The starting design was a 93-residue minibinder, modelled with two helices and their connecting loop lying against a family 25 glycosyl transferase from Pseudomonas.

Target sequence: MKTKDLSKLAVDGVLCISLRERQDRRDLLIKSMKNSGLDIEFVLVDADRENPVRGCFESHVKCANLALQRNYTRVLILEDDALQYAFAPSAVNHINKFITSKDFAILYMGYTMGKIWLTWHRFIARGRVTALHAYILSRRGCEEVSKLEFKSEPVDRAVRQQIKQHCVFPMMFGQQPAHLTSSDIENVACNDDAFWSRNWNRHIRSAAKNLYLTVFRRNF

Starting binder sequence: MSRRSRRAEEIARAFISALERFYDAKEWAEANGFDADPAIREAFDILLDFIEDFIPLSEEAYEELKKAIKSGDLEKFKRLLRKEILKYLDRLE

Backbone model:
């Protein structure tokens, strides 16, 4: 049995980054997320024509700051090309137990490049991964993201280097195909359905190869 | 339950937990239309090899554990693994 229902996810808000002129992407996201039960608030941003990497960086920092201004304890942040996967009905309960009772900064709901290892908490892994199309920040995570400074590195690399990462495993979000995604935000994965198959298979193998961390280091 | 038996159960639970995560991954892949069978089979083989590196297994025990994984019979896998761990612990002084 599978579901896409996130209505019980223990977050105070759901923020989705979208370029102001891209109503078409927002409409597609709303349609693709119709079974999620999420109340999605779009955070409209203007393209950084001189430096799109900086624009993306600042958009994610803006969401963290907005969550802090609103005194959120936890926030789900999406990009408008997020693509929801089906998942086990029990996964949201296990995720909620983790995000309400454990100290975490960022929980990736979807991810690409990098290394993962499973924790003893079902549906939770650790990792050093990339892509920020869907993730939950705690208050501490919002504070850490808000302090990031743009130094000509993409935001997902800055997060990977500076912020402790947790990951949902199996993941709940991928990215829409590239023909549906703005060219203003480079994403090596977005044009290639085969990429997401290879990405997933790589993470299964990564989890297996790192089993010694899983078995002997119960609480990361 | 003896102290040694409880220790065997705790060690077995660690490996069972790992196996459950790979069944979660298999079900997820099937539900979302991903062909993950080669990666999942590799993960199962790596898990068995890791168990064998941790405790000695006879050829017969290895094959029975492999069959249990293949059939998805977690209770059988747990019983067999606990038995093998207990035998190993009994040999330790």
């Amino acid at each position: 049995m599978k579901t896409k229902d996130l209505s019980k996810l223990a977050v105070d808000g759901v923020l989705c980054i979208s370029l102001r002129e891209r109503q078409d992407r927002r409409d597609l996201l709303i349609k693709s997320m119709k079974n999620s039960g999420l109340d999605i608030e779009f955070v409209l941003v203007d393209a950084d024509r001189e430096n799109p990497v900086r624009g993306c960086f600042e958009s994610h920092v803006k969401c963290a700051n907005l969550a802090l201004q609103r005194n959120y304890t936890r926030v789900l942040i999406l990009e408008d090309d997020a693509l929801q996967y089906a998942f086990a009905p029990s996964a949201v309960n296990h995720i909620n137990k983790f995000i309400t009772s454990k100290d975490f900064a960022i929980l990736y709901m979807g991810y690409t490049m990098g290394k993962i290892w499973l924790t003893w908490h079902r549906f939770i892994a650790r990792g050093r991964v990339t892509a920020l199309h869907a993730y939950i920040l705690s208050r501490r995570g919002c504070e850490e993201v808000s302090k990031l400074e743009f130094k000509s590195e993409p935001v997902d690399r800055a997060v990977r280097q500076q912020i402790k990462q947790h990951c949902v495993f199996p993941m709940m979000f991928g990215q829409q195909p590239a023909h549906l995604t703005s060219s203003d935000i480079e994403n090596v994965a977005c044009n290639d359905d085969a990429f997401w198959s290879r990405n997933w298979n790589r993470h299964i193998r990564s989890a297996a190869k790192n089993l010694y961390l899983t078995v002997f280091r119960r609480n990361f | 339950m003896s102290r040694r038996s409880r220790r065997a159960e705790e060690i077995a639970r660690a490996f069972i937990s790992a196996l459950e995560r790979f069944y979660d991954a298999k079900e997820w892949a099937e539900a979302n239309g991903f062909d993950a069978d080669p990666a999942i089979r590799e993960a199962f083989d790596i898990l068995l090899d890791f168990i064998e590196d941790f405790i000695p297994l006879s050829e017969e025990a290895y094959e029975e554990l492999k069959k249990a994984i293949k059939s998805g019979d977690l209770e059988k896998f747990k019983r067999l693994l606990r038995k093998e761990i207990l035998k190993y612990l009994d040999r330790l002084e």

The binder's first helix ran past target residues 118–124, setting F22 against target L118 and L211, and W28 among target Y85, P170, M171 and W200. The second followed the target's helical stretch from N201 to F216. All structures and outcomes here were computed rather than measured, with each effect reflecting how a model rated its predicted interface.

The first mutant was I46M, in the second helix, where the isoleucine rested on target A208. It was predicted to leave binding unchanged. Methionine kept that contact and also reached target K209, apparently to little benefit, so the starting design remained the current lead.

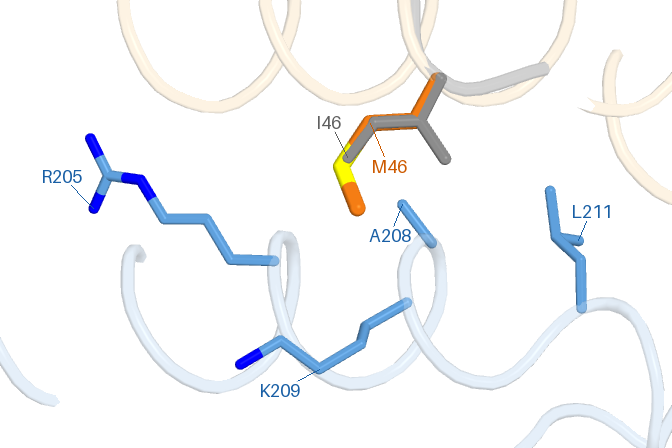
I46M near target A208 and K209, with the old side chain gray, the new one orange and target residues blue. Only one of the repeated predictions is pictured each time, with dashes for its possible hydrogen bonds; the description keeps to bonds found in a majority of the models.

Next door, L47N replaced a leucine that lay against target L211. This was predicted to weaken binding and was dropped. Asparagine still met L211, but a polar amide is a poor partner for a leucine, and burying it probably cost hydrogen bonds to water.

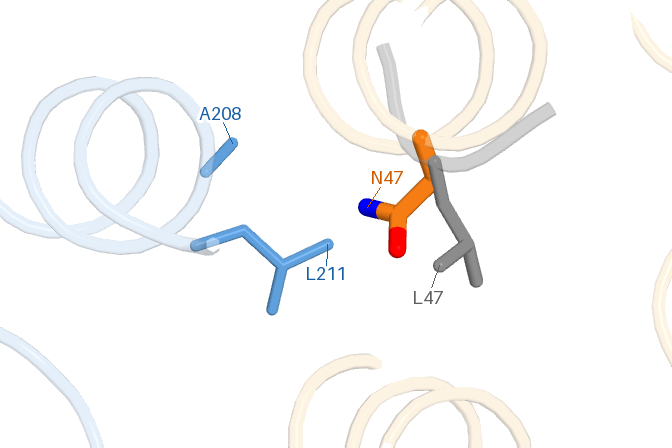
L47N beside target A208 and L211.

R21F+A43P changed both helices. R21 had lain against target L118, R122 and F123 and hydrogen-bonded to the backbone of T119, H121 and I124, while A43 only grazed target I204 and A208. The pair was a predicted loss and was discarded. F21 made broad contact but lacked those hydrogen bonds, and P43, now against A208, may have strained its helix. Either could have been responsible.

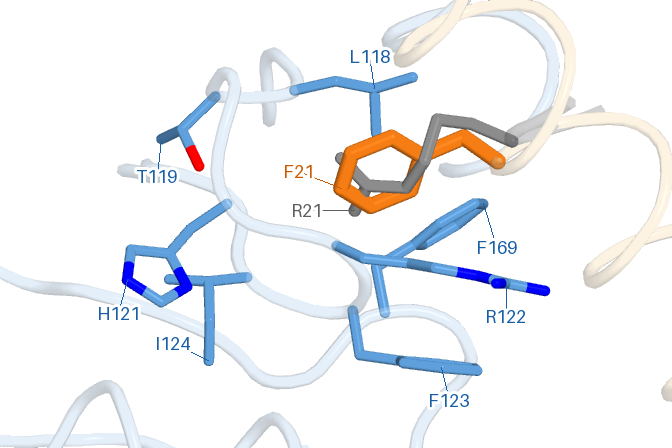
R21F among target L118, T119, H121, R122, F123 and I124.

A14G+F54Q altered an alanine touching target W120 and V215 and a phenylalanine touching target F216. Together they were predicted to strengthen binding, and this mutant became the current lead. Both new residues made only glancing contact, while binder E20 gained a salt bridge to target R122. Removing bulk may have let the binder settle differently, though neither substitution was tested alone.

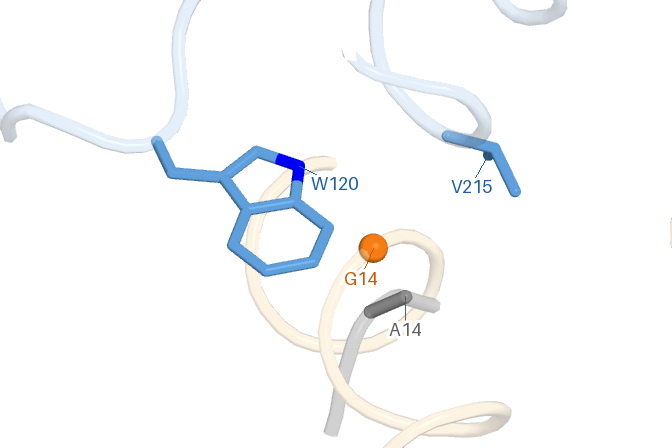
A14G beside target W120 and V215.

E20D then shortened the glutamate that formed this salt bridge. The substitution was predicted to be harmless but no improvement, and was not kept. Aspartate had no stable contact with the target, while the binder's loop picked up contacts with target N191. Either the bridge mattered little or those contacts made up for it.

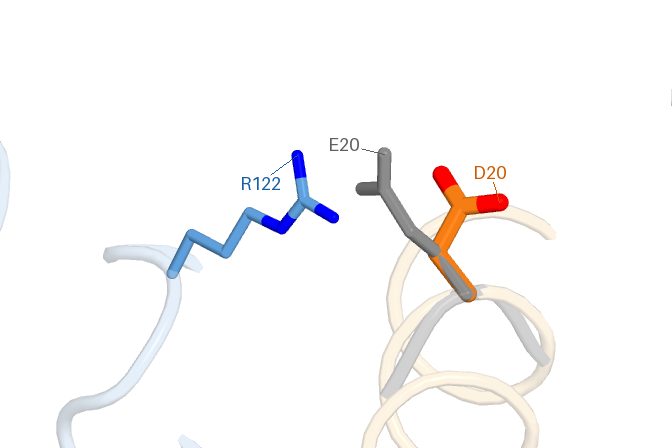
E20D near target R122.

A36S came at the start of the second helix, where alanine only brushed target W200, N201 and I204. The result was a predicted gain, and S36 joined G14 and Q54 in the current lead. Serine hydrogen-bonded to N201, which likely explains the benefit: its hydroxyl supplied a polar partner with very little added bulk.

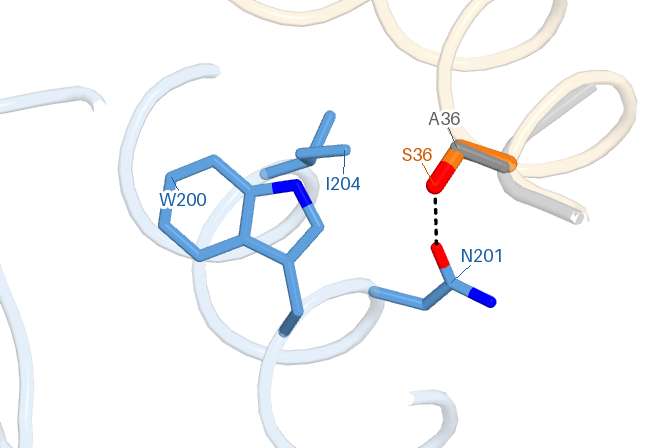
A36S near target W200, N201 and I204.

R21H exchanged the arginine that bonded to the backbone of target T119, H121 and I124. Predicted binding held steady, so the current lead stood. Histidine lost the bond to I124 but kept the other two and touched target F169, suggesting that a shorter polar side chain could do much the same job.

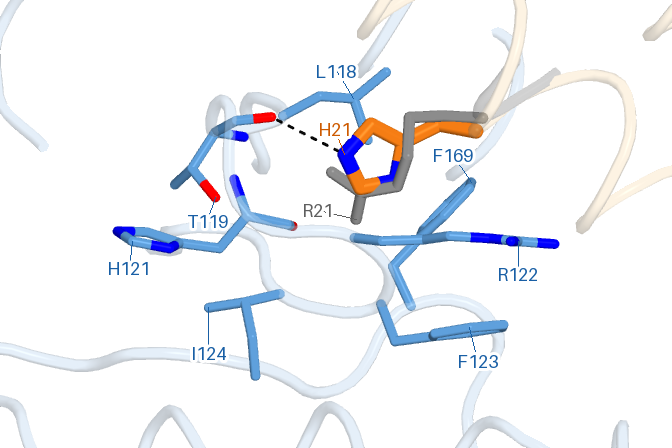
R21H among target T119, H121, I124 and F169.

R21H+D24E combined that swap with a longer acid in place of D24, which formed a salt bridge with target R122 and touched F123 and P170. This too was predicted to be neutral and was set aside. E24 kept the latter contacts but paired with target K2, and binder E20 also lost its bridge to R122. Pairing with R122 therefore looked dispensable.

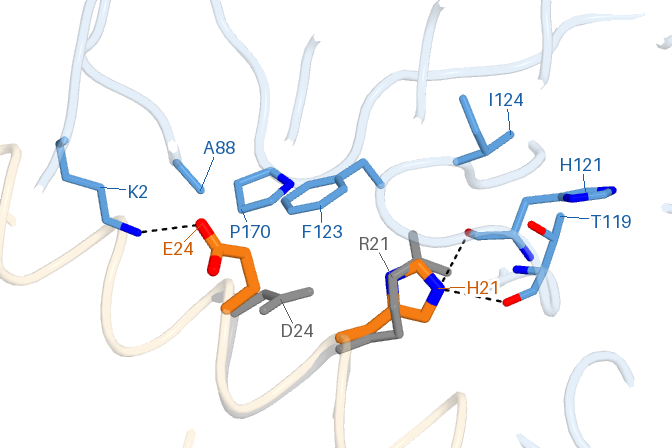
R21H+D24E with target K2, T119, H121, F123 and P170.

E20R+R21H reversed the charge facing target R122 and again replaced the backbone-bonding arginine. Neither a gain nor a loss was predicted, and the current lead stayed. H21 behaved as before, while R20 sat close to R122 despite their like charges. Perhaps surrounding water softened the repulsion.

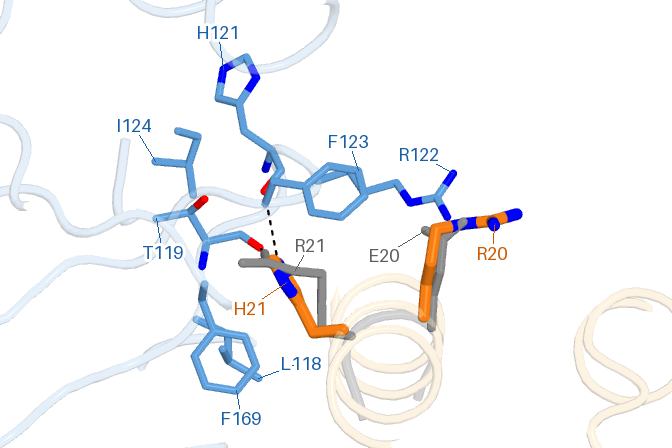
E20R+R21H near target T119, H121, R122 and F123.

G14E put a long, charged side chain where glycine had skimmed target W120, T214 and V215. It was predicted to be harmful and went no further. Glutamate pressed against W120 and V215, while binder R13 and S17 lost contact with W120 and E20 drew away from target R122. A new salt bridge from binder E10 to target R218 did not compensate. The larger residue probably nudged the helix out of place.

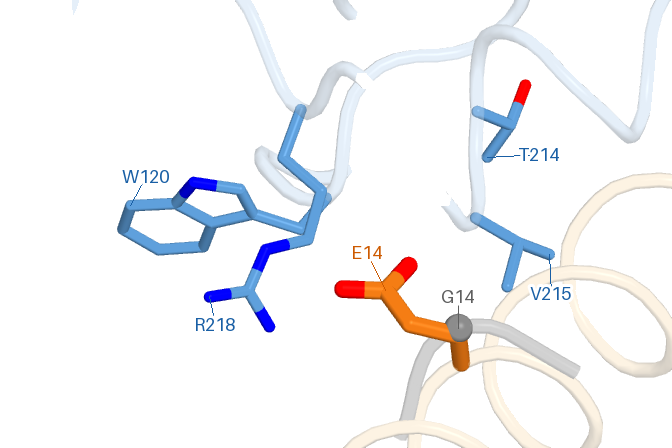
G14E among target W120, T214, V215 and R218.

R21H+F34I paired the histidine swap with a change in the binder's loop, where F34 touched target Y85, W196, S197 and W200. The mutant was predicted to bind about as well as the current lead, which was retained. Isoleucine touched only S197. The contacts do not explain why giving up the aromatic neighbors cost so little.

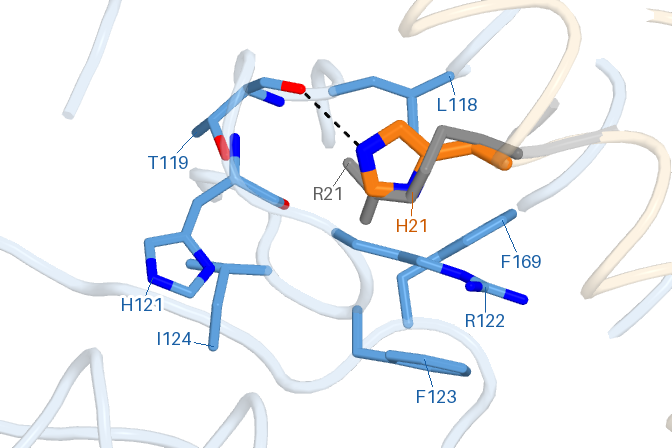
R21H, from R21H+F34I, near target T119, H121 and F169.

F50L trimmed a second-helix residue that lay across target L211, Y212, V215 and F216. No real change in binding was predicted, and it was not adopted. Leucine lost Y212 and F216 but still covered L211 and V215, which may be the more useful part of this hydrophobic patch. Binder S36 also gained a hydrogen bond to target W200.

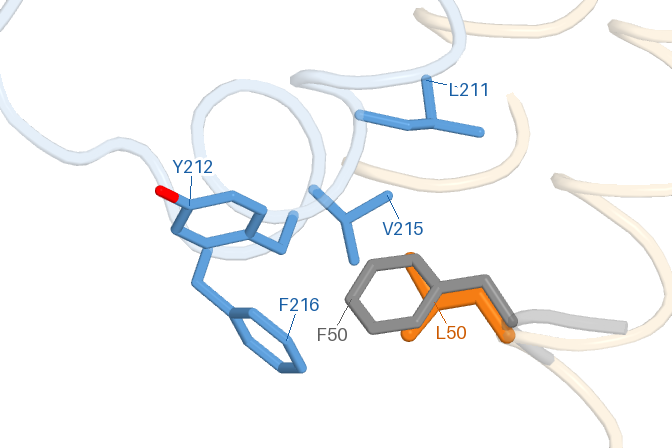
F50L against target L211, Y212, V215 and F216.

E20L+A43K replaced both the glutamate paired with target R122 and the alanine just short of target I204 and A208. The combination was predicted to weaken binding and was left behind. L20 touched R122 without a salt bridge, and K43 lay against target I204, R205 and A208. Since other changes at position 20 had been tolerated, the lysine was the likelier cause, bringing bulk and charge to a largely nonpolar spot beside an arginine. It was not tested alone, however.

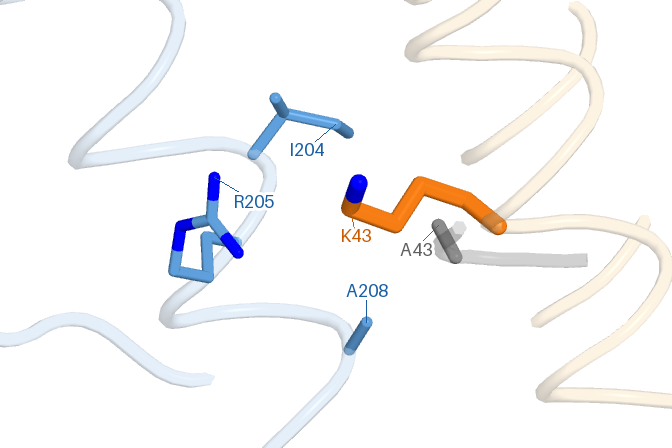
A43K near target I204, R205 and A208.

S17M+R21Q changed a serine resting on target W120 and the arginine bonded to the target's backbone. The pair was predicted to be harmless, without displacing the current lead. M17 stayed on W120, and Q21 kept its contacts with target L118 and R122 and its bond to the T119 backbone. That bond was common to arginine, histidine and glutamine, and may have been enough.

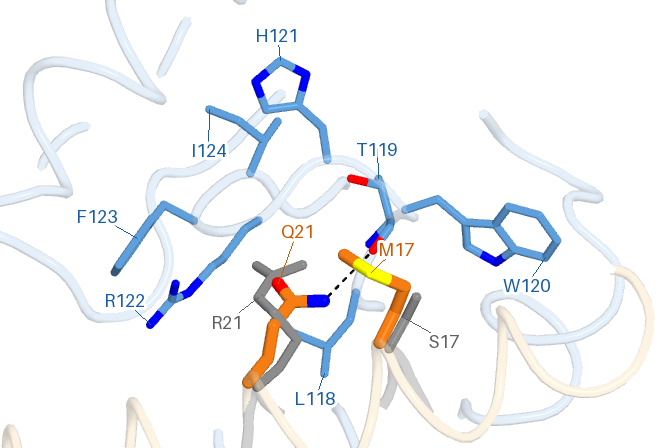
S17M+R21Q near target L118, T119, W120 and R122.

I46N placed a polar amide where isoleucine met target A208. Predicted binding was essentially the same, and the substitution was not kept. Asparagine still touched A208. With methionine also tolerated, position 46 seemed less dependent on hydrophobic contact than its neighbor L47.

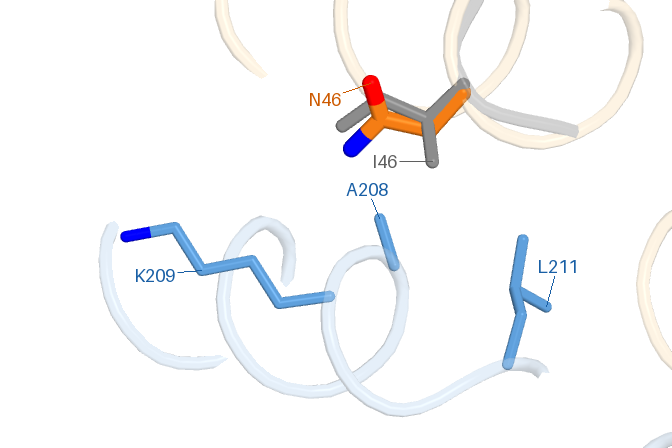
I46N near target A208, K209 and L211.

The best design overall was A14G+A36S+F54Q, which had a confidently modelled interface and was predicted to bind more strongly than the start.

Final binder sequence: MSRRSRRAEEIARGFISALERFYDAKEWAEANGFDSDPAIREAFDILLDFIEDQIPLSEEAYEELKKAIKSGDLEKFKRLLRKEILKYLDRLE

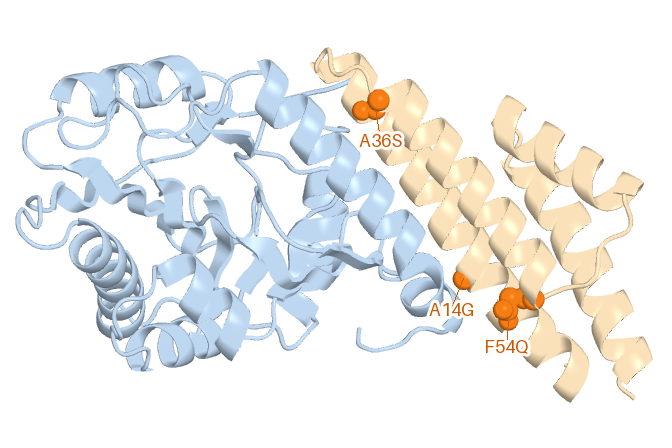
The final complex, with the target pale blue, the binder pale orange and the substituted side chains as orange spheres.

Against this target, the predictions favor a hydrophobic residue at binder position 47 facing target L211, with phenylalanine or leucine at 50 covering L211 and V215. They favor a small hydrogen-bonding residue at 36 for target N201, and a side chain at 21 able to bond to the target backbone around T119. Position 14, beside target W120 and V215, did best as glycine, although that gain was shared with glutamine at 54. Binder F22, W28 and N32 also made substantial contacts, but were never varied.

The predictions argue against asparagine at 47 and glutamate at 14. Alanine is the cautious choice at 43, since proline and lysine each appeared only in double mutants with a predicted loss. Positions 17, 20, 24, 34 and 46 looked more forgiving, and the salt bridges to target R122 appeared optional.